# Fitting a helical minibinder to a MerR family regulator

A surface that mixes aromatic and aliphatic side chains with carboxylates and exposed backbone poses a chemical problem: a binder must cover the greasy parts without stranding polar groups away from water. Here that surface belonged to a MerR family transcriptional regulator from Streptomyces, and the binder was a three-helix protein of 64 residues. All structures and changes in binding were computed, not measured.

Target sequence: MDSDTLYSIGELSRRTGLTVKTIRFYSDKGIVPPADRSPAGYRLYGLDALARLELARTLRDLGLDLATVRKVLDREASIPEVTEAHATALDVRIRTLRLRRAVLRAVARHAPTTMEMDLLRQLATLSRAEQRRLVSDFIDGVFEDHDINPEFVALMRSAVPELPDDPTPEQVEAWVELVGLCQNADFRDTLRRMAEDQAVEPSPQDIGALHSTLNRVMGERIDEAVSAGLLPASAKGEALSDSLGNLYAHAFERAGESDLRRWLLARLRTTTDPHAERYWQLLATINGWPASPALAPVHSWFTTAFATGDVAITKG

Starting binder: MSEEELRYRSYLYAREGFELIQIYRKTGNVEYVRRQARIYRDQARADGNDLIVEAFDHLLDLLS

The two are predicted to dock like this:
Amino acid sequence: MDSDTLYSIGELSRRTGLTVKTIRFYSDKGIVPPADRSPAGYRLYGLDALARLELARTLRDLGLDLATVRKVLDREASIPEVTEAHATALDVRIRTLRLRRAVLRAVARHAPTTMEMDLLRQLATLSRAEQRRLVSDFIDGVFEDHDINPEFVALMRSAVPELPDDPTPEQVEAWVELVGLCQNADFRDTLRRMAEDQAVEPSPQDIGALHSTLNRVMGERIDEAVSAGLLPASAKGEALSDSLGNLYAHAFERAGESDLRRWLLARLRTTTDPHAERYWQLLATINGWPASPALAPVHSWFTTAFATGDVAITKG
Amino acid sequence: MSEEELRYRSYLYAREGFELIQIYRKTGNVEYVRRQARIYRDQARADGNDLIVEAFDHLLDLLS
């Protein structure tokens, strides 16, 4: 009985709630083909047409195209495969829209220059791989002709910027600044020179050995303070900084505490190029990483403690 | 260790390794640089990160 029952389009419409126009459209596309025709030529449908219409409606409401729906209904594609593929395609679209929104909000925050607008336009159209390539090509261009520490170059490549799926306007601005910095010839030359500079020879009269001993003692004392949660701008942090500064002054026979502090701060700052520091800061911002240097808190802590104590020294 | 954690550790060690090379070039403080490189290498070895271990082993070899 059920296998012999044929339905008109009108009967399918009443049972499914779909319009006659919609059912005719699916029939014309081969999604729900008629089983037969009446003597008058009207389309007639079997019982399976109800199930096909319901599935077709569901897949269409979820955004699958008609060709894919027909393949599923004809068992040429599986529902799990096509629905997962569609969900993956939606993930790509969502990331694109989120990036566009962040770019628009970055423009709203600060009117970009012509160059910055071009970089923002590039960012909005680049894949993740293309975004990575801009920075990796810079790294390769700076270090291509050098054999120094190829493993550190590999580490730099592995740490290139990757915007998250839902970037903030600040992260977008940081990406634009980073790429702009990578395209800056003065920065490229500075970074190349830093990589190419021959080692500074230690003074034969013990500066290297003495400096090494002091850095070990300072590192140990500051590592203990950081582990104990001691803040560099606290009274105890300033006292520790003064104690270590006096040890350093004694070792180098420097005059006066204020002269020692300025000399030591200048020496510590010489080991960090401002352009390289900005590069690392921008990488951390883009990737959503902490700004503080986790592996070398000694230098940052020590510099901060000396700068705070410098307020108490008379500038003459 | 997740891919993101690996990227973050690569960033930290790349930054610190570059800093150590600059300290050596500007001051000649070989013993400080060796000490810090050994610390970073030993931390990376405990984490099972072979690329970082190789990077600091190479630096230590250049300073020997």
């Amino acid at each position: 009985m059920d296998s012999d029952t044929l339905y008109s389009i009108g009967e399918l419409s009443r049972r499914t709630g779909l319009t006659v126009k919609t059912i005719r459209f699916y029939s014309d596309k081969g999604i729900v083909p008629p089983a037969d025709r009446s003597p008058a030529g009207y389309r007639l449908y079997g019982l399976d047409a109800l199930a096909r219409l319901e599935l077709a409606r569901t897949l269409r409401d979820l955004g699958l195209d008609l060709a894919t729906v027909r393949k599923v209904l004809d068992r040429e594609a599986s529902i799990p495969e096509v629905t997962e593929a569609h969900a993956t395609a939606l993930d790509v679209r969502i990331r694109t829209l989120r990036l566009r929104r962040a770019v628009l909000r970055a423009v709203a925050r600060h009117a970009p220059t012509t160059m910055e607008m071009d970089l923002l336009r590039q960012l909005a159209t680049l894949s993740r791989a293309e975004q990575r390539r801009l920075v990796s090509d810079f790294i390769d261009g700076v270090f291509e002709d050098h054999d120094i520490n190829p493993e550190f170059v590999a580490l730099m490549r592995s740490a290139v910027p990757e915007l998250p799926d839902d970037p903030t306007p600040e992260q977008v601005e940081a990406w634009v600044e980073l790429v702009g910095l990578c395209q800056n010839a003065d920065f490229r030359d500075t970074l190349r020179r830093m990589a190419e500079d021959q080692a500074v020879e230690p003074s034969p009269q013990d500066i290297g050995a003495l400096h090494s001993t002091l850095n070990r003692v300072m590192g140990e004392r500051i590592d203990e303070a950081v582990s104990a949660g001691l803040l560099p701008a606290s009274a105890k942090g300033e006292a520790l900084s003064d104690s270590l500064g006096n040890l350093y002054a004694h070792a180098f026979e420097r005059a006066g505490e204020s002269d020692l502090r300025r000399w030591l701060l200048a020496r510590l700052r010489t080991t960090t190029d401002p352009h390289a520091e900005r590069y690392w800061q921008l990488l951390a911002t883009i990737n959503g990483w902490p700004a503080s240097p986790a592996l070398a808190p000694v230098h940052s802590w020590f510099t901060t403690a000396f700068a705070t104590g410098d307020v108490a020294i008379t500038k003459g | 260790m997740s891919e993101e954690e690996l990227r973050y550790r690569s960033y930290l060690y790349a930054r610190e390794g570059f800093e150590l090379i600059q300290i050596y070039r500007k001051t000649g403080n070989v013993e400080y640089v060796r000490r810090q490189a050994r610390i970073y290498r030993d931390q990376a070895r405990a984490d099972g990160n072979d690329l970082i271990v190789e990077a600091f082993d190479h630096l230590l070899d250049l300073l020997s």

Each candidate was made from the running best and compared with it. Below, residues numbered up to 64 are the binder's, and higher numbers are the target's.

## S10H

S10, in helix 1, touched target L155 and hydrogen-bonded to S158. S10H made predicted binding stronger and was carried forward. Histidine kept both interactions and also rested against S158, suggesting that its ring covered more surface without sacrificing the polar bond.

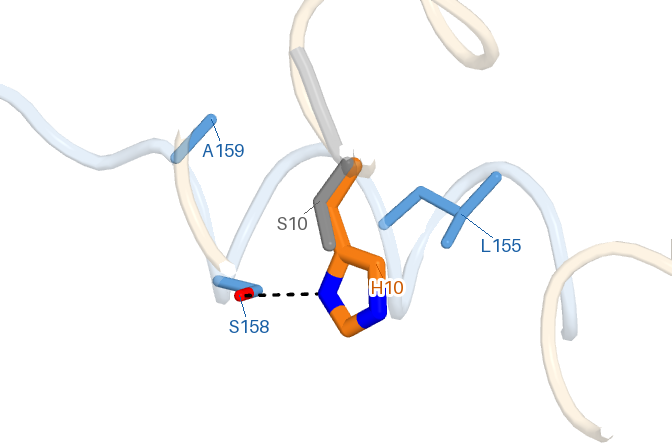
S10H beside target L155, S158 and A159, with the old side chain gray, the new one orange and target residues blue. The close-ups each come from a single predicted structure, whose polar contacts are dashed; the text goes by what most predictions agree on, which may be fewer bonds.

## A55Q

A55, in helix 3, lay against target E151 and F152, its backbone hydrogen-bonded to N149. A55Q probably impaired binding severely, according to the prediction, and was discarded. No reliable bound arrangement emerged, perhaps because glutamine could not fit where a methyl group had.

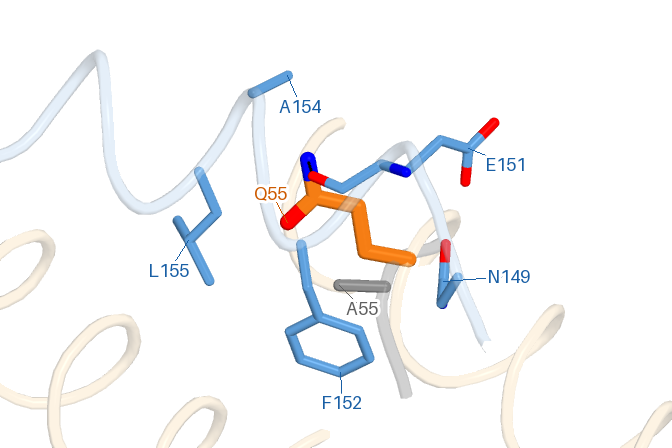
A55Q with target N149, E151, F152, A154 and L155.

## L51T

L51, in helix 3, contacted target E151, A154 and L155. In the model, L51T rendered the binder less sticky toward the target, so leucine stayed. Of those partners, threonine reached only L155, and its shorter, more polar side chain probably covered the patch less well in this pose.

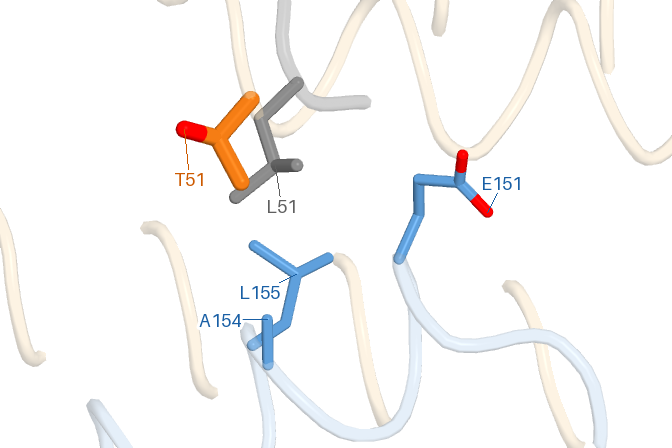
L51T with target E151, A154 and L155.

## Q22A, Q36L and L59K

Q22, in helix 1, touched target M194 and hydrogen-bonded to its backbone; Q36, in helix 2, had no lasting partner; and L59, in helix 3, met F152. Together, Q22A, Q36L and L59K made predicted binding weaker and were dropped. A22 only grazed M194, while L36 reached V298 and K59 formed a salt bridge with D197. These gains may not have repaid the losses at M194 and F152, but no single substitution could be blamed.

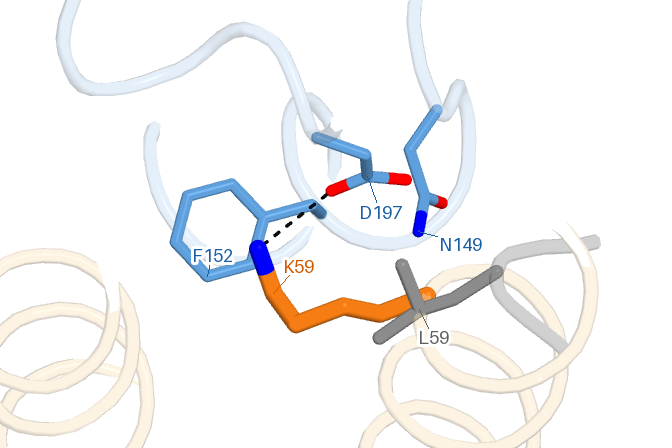
L59K with target N149, F152 and D197.

## A14L

A14, in helix 1, sat against target L155 and W280. A14L was predicted to impair binding greatly and was rejected. The complex could not be modelled with confidence. Leucine suited these nonpolar neighbors chemically, so its bulk was the likelier problem.

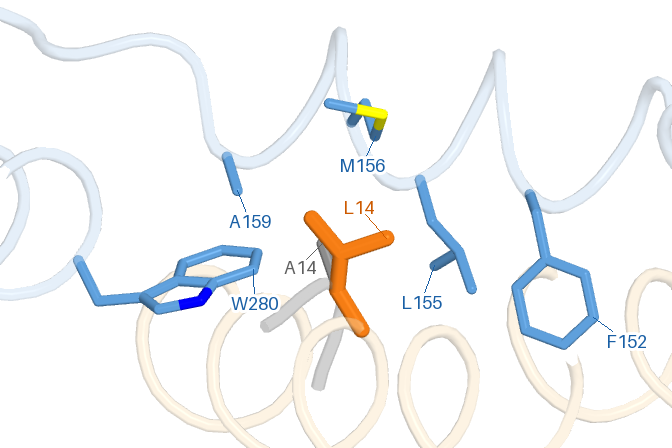
A14L among target F152, L155, M156, A159 and W280.

## G17N, Y32S and I52N

G17, in helix 1, brushed target F152; Y32, in helix 2, touched N215; and I52, in helix 3, touched L155. G17N, Y32S and I52N rendered the modelled binder far less sticky and were not kept. No dependable pose remained. Crowding at position 17 and lost packing at 32 or 52 were all plausible causes.

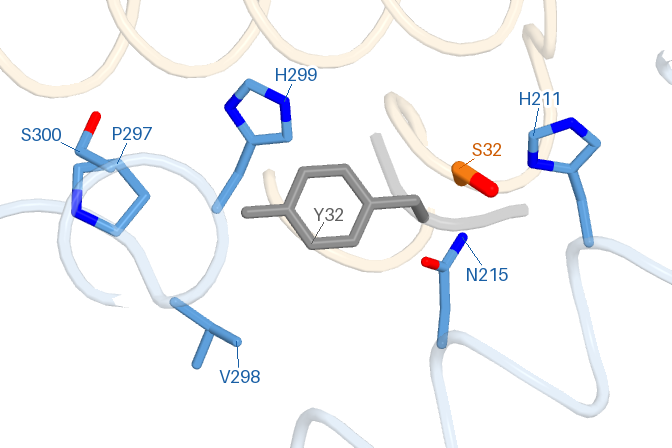
Y32S, overlaid on the earlier design's pose, with target H211, N215, V298 and H299.

## Y11F

Y11, in helix 1, nestled against target W280, L283 and W289 and hydrogen-bonded to the W280 backbone. Y11F left predicted binding about the same, and tyrosine stayed. Phenylalanine lost the hydrogen bond but kept the packing and added A284, suggesting that the ring mattered more than the hydroxyl.

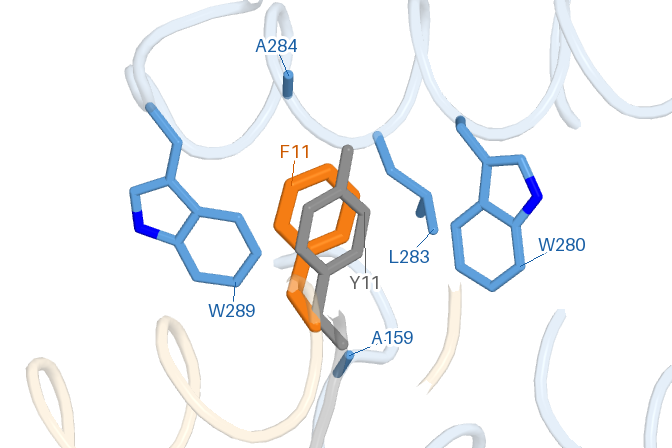
Y11F with target W280, L283, A284 and W289.

## E4S, E16D and L62Y

In helix 1, E4 hydrogen-bonded to target W289 and E16 touched A296; in helix 3, L62 scarcely reached D197. E4S, E16D and L62Y together were predicted to improve binding, and this candidate became the running best.

S4 lost its hydrogen bond, but D16 lay against A294 and L295 and bonded to the L295 backbone. Y62 contacted D197 and Q198 and bonded to the D197 backbone. Binder Y8 also gained a hydrogen bond to S292, and R15 to the backbone of S292 and P293. Better pairing with the target's loops may have explained the joint gain.

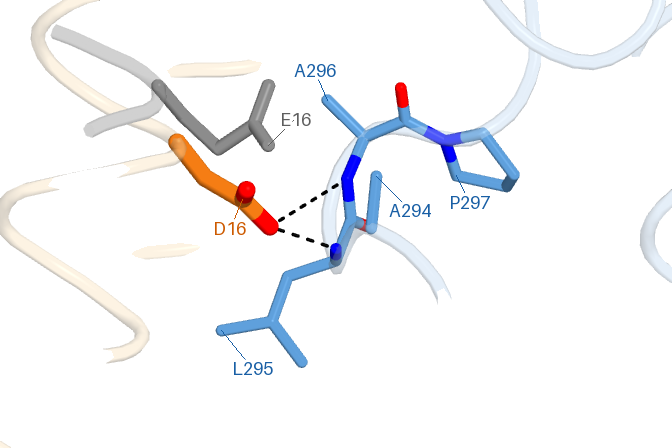
E16D with target A294, L295, A296 and P297.

## Y11F, E19T and D47E

Y11 still sat against target W280, L283 and W289. E19, in helix 1, grazed A294 and H299, while D47, in helix 2, had no regular partner. Y11F, E19T and D47E rendered the modelled binder hardly more or less sticky, leaving the running best unchanged. F11 again traded its hydrogen bond for contact with A284, T19 met L295, and E47 remained free. Elsewhere, gains such as Y24 against V200 may have balanced losses such as the bond from Y8 to S292.

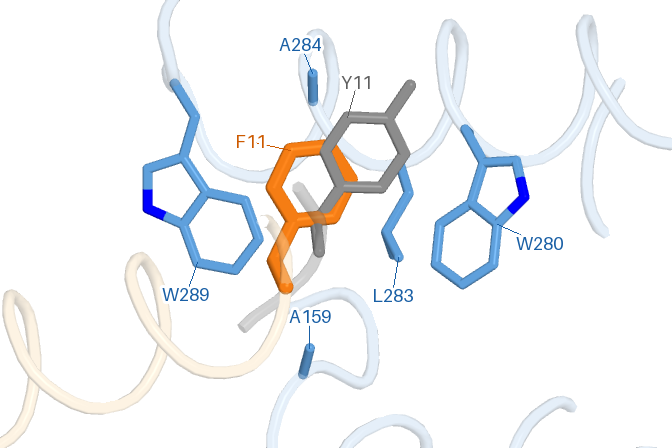
Y11F near target A159, W280, L283, A284 and W289.

## Y11F, R35M and L51E

Y11 occupied its site by target W280; R35, in helix 2, formed a salt bridge with D223; and L51 covered E151, A154 and L155. Y11F, R35M and L51E made predicted binding little different and were not adopted. F11 kept the ring contacts, M35 skimmed G208 and S212, and E51 had no stable partner. The pose shifted, bringing binder F18 against I139 and I21 against F143. This repacking might explain why losing L51 was tolerated here, unlike in L51T.

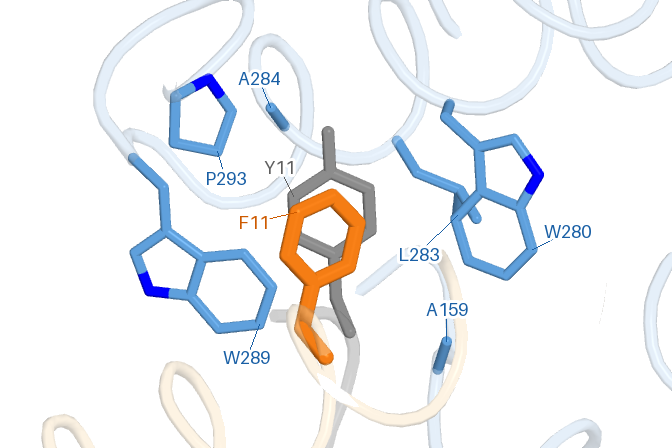
Y11F with target W280, L283, A284, W289 and P293.

## R15I

R15, in helix 1, lay against target W280 and hydrogen-bonded to the backbone of S292 and P293. R15I was expected to impair binding severely and was discarded. No convincing complex formed. Isoleucine, short and branched, probably could not replace arginine's reach or its hydrogen-bond donors.

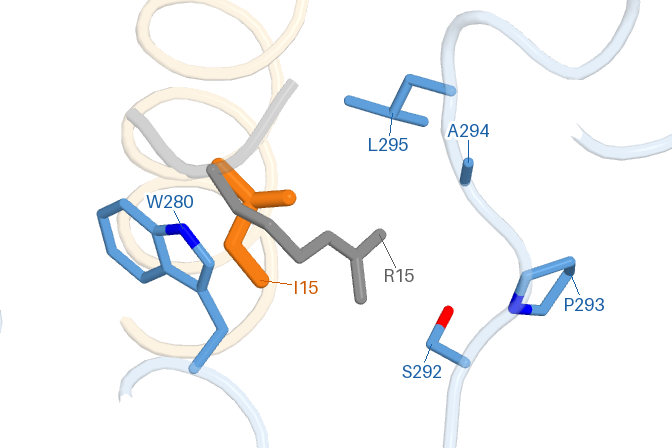
R15I, overlaid on the earlier design's pose, with target W280, S292, P293, A294 and L295.

## D47E

D47 made no persistent contact with the target. D47E alone left the binder about as sticky in the model, and aspartate stayed. Glutamate also found no partner, as seemed reasonable for a conservative substitution outside the interface, although binder Y40 lost a hydrogen bond to the A296 backbone.

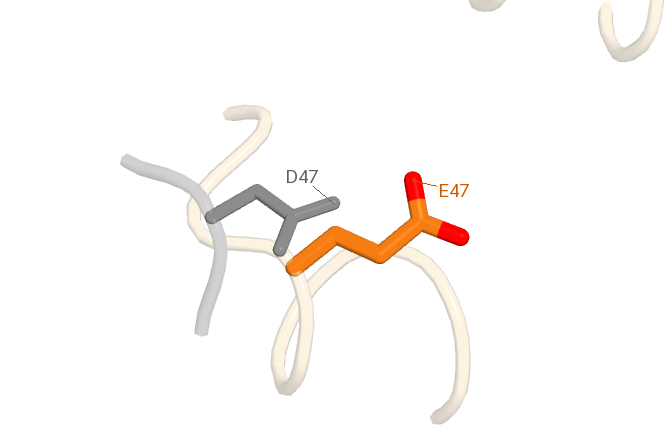
D47E, with no target residue near enough to be shown.

## S4E, E19T and R35M

S4 lightly touched target W289, E19 grazed A294 and H299, and R35 paired with D223. S4E, E19T and R35M made predicted binding stronger, giving a new running best.

The restored E4 hydrogen-bonded to W289 despite the nearby negative charge of E162. T19 only brushed H299, and M35 had no lasting contact. Elsewhere, Y24 met V200, R25 made a backbone-to-backbone hydrogen bond with E201, and K26 formed a salt bridge with E201, while Y62 lost its hold on D197. The substituted residues' own contacts explained little, so the gain may have been partly indirect.

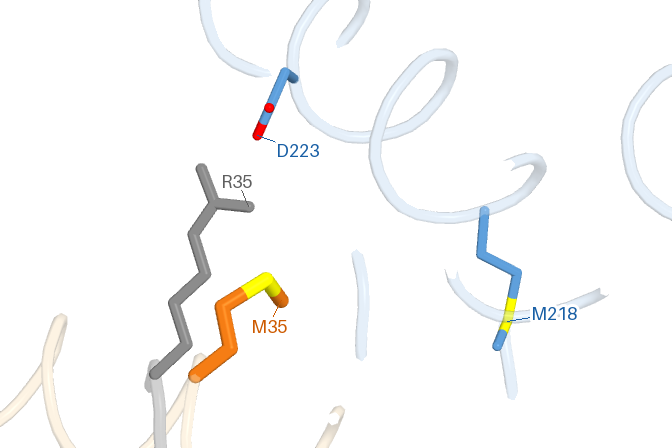
R35M with target M218 and D223.

## R7E, K26L and H58N

In helix 1, R7 formed a salt bridge with target E162, touched W289, and hydrogen-bonded to N287 and the backbone of S158 and V160. K26 paired with E201 and touched T270 and T271, close to the positive R267. H58, in helix 3, contacted N149 and P150 and hydrogen-bonded to E151. R7E, K26L and H58N were predicted to impair binding greatly and were rejected. No trustworthy pose emerged. Charge reversal beside E162 was a plausible cause, though it was never isolated.

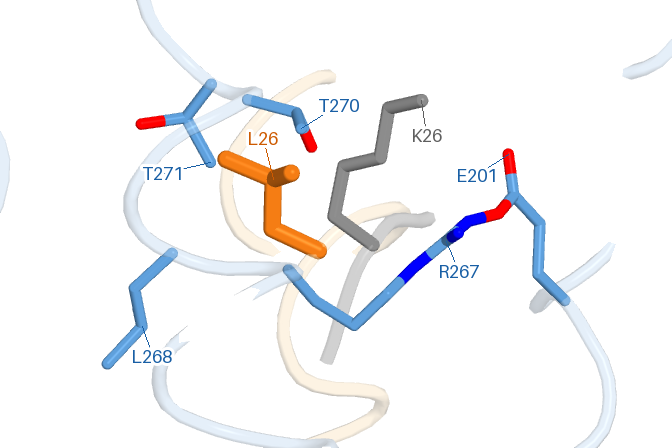
K26L, overlaid on the earlier design's pose, with target E201, R267, L268, T270 and T271.

## S10H, E16D, E19T, R35M and L62Y together

The overall best carried these five substitutions, position 4 having returned to glutamate. Its predicted binding was far better than that of the starting design, and its interface was modelled with confidence.

Final binder: MSEEELRYRHYLYARDGFTLIQIYRKTGNVEYVRMQARIYRDQARADGNDLIVEAFDHLLDYLS

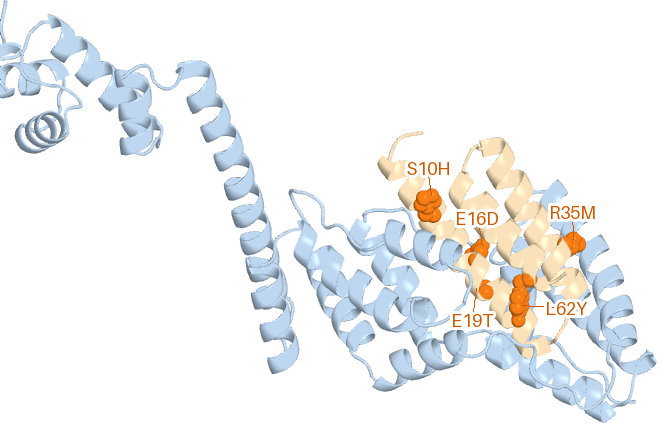
The whole final complex, with the target pale blue, the binder pale orange and side chains that differ from the start as orange spheres.

The predictions favored an interface carried by helices 1 and 3. Around target W280, they favored an aromatic ring at binder position 11, a small side chain at 14 and arginine at 15. Along the target helix containing F152 and L155, they preferred histidine at 10, alanine at 55 and, in this pose, leucine at 51. Evidence from grouped substitutions more tentatively supported D16 and Y62 against loop backbone, positive residues at 7 and 26 opposite target glutamates, and nonpolar ones at 52 and 59. The clearest things to avoid were added bulk at 14 or 55 and a short, nonpolar replacement for R15.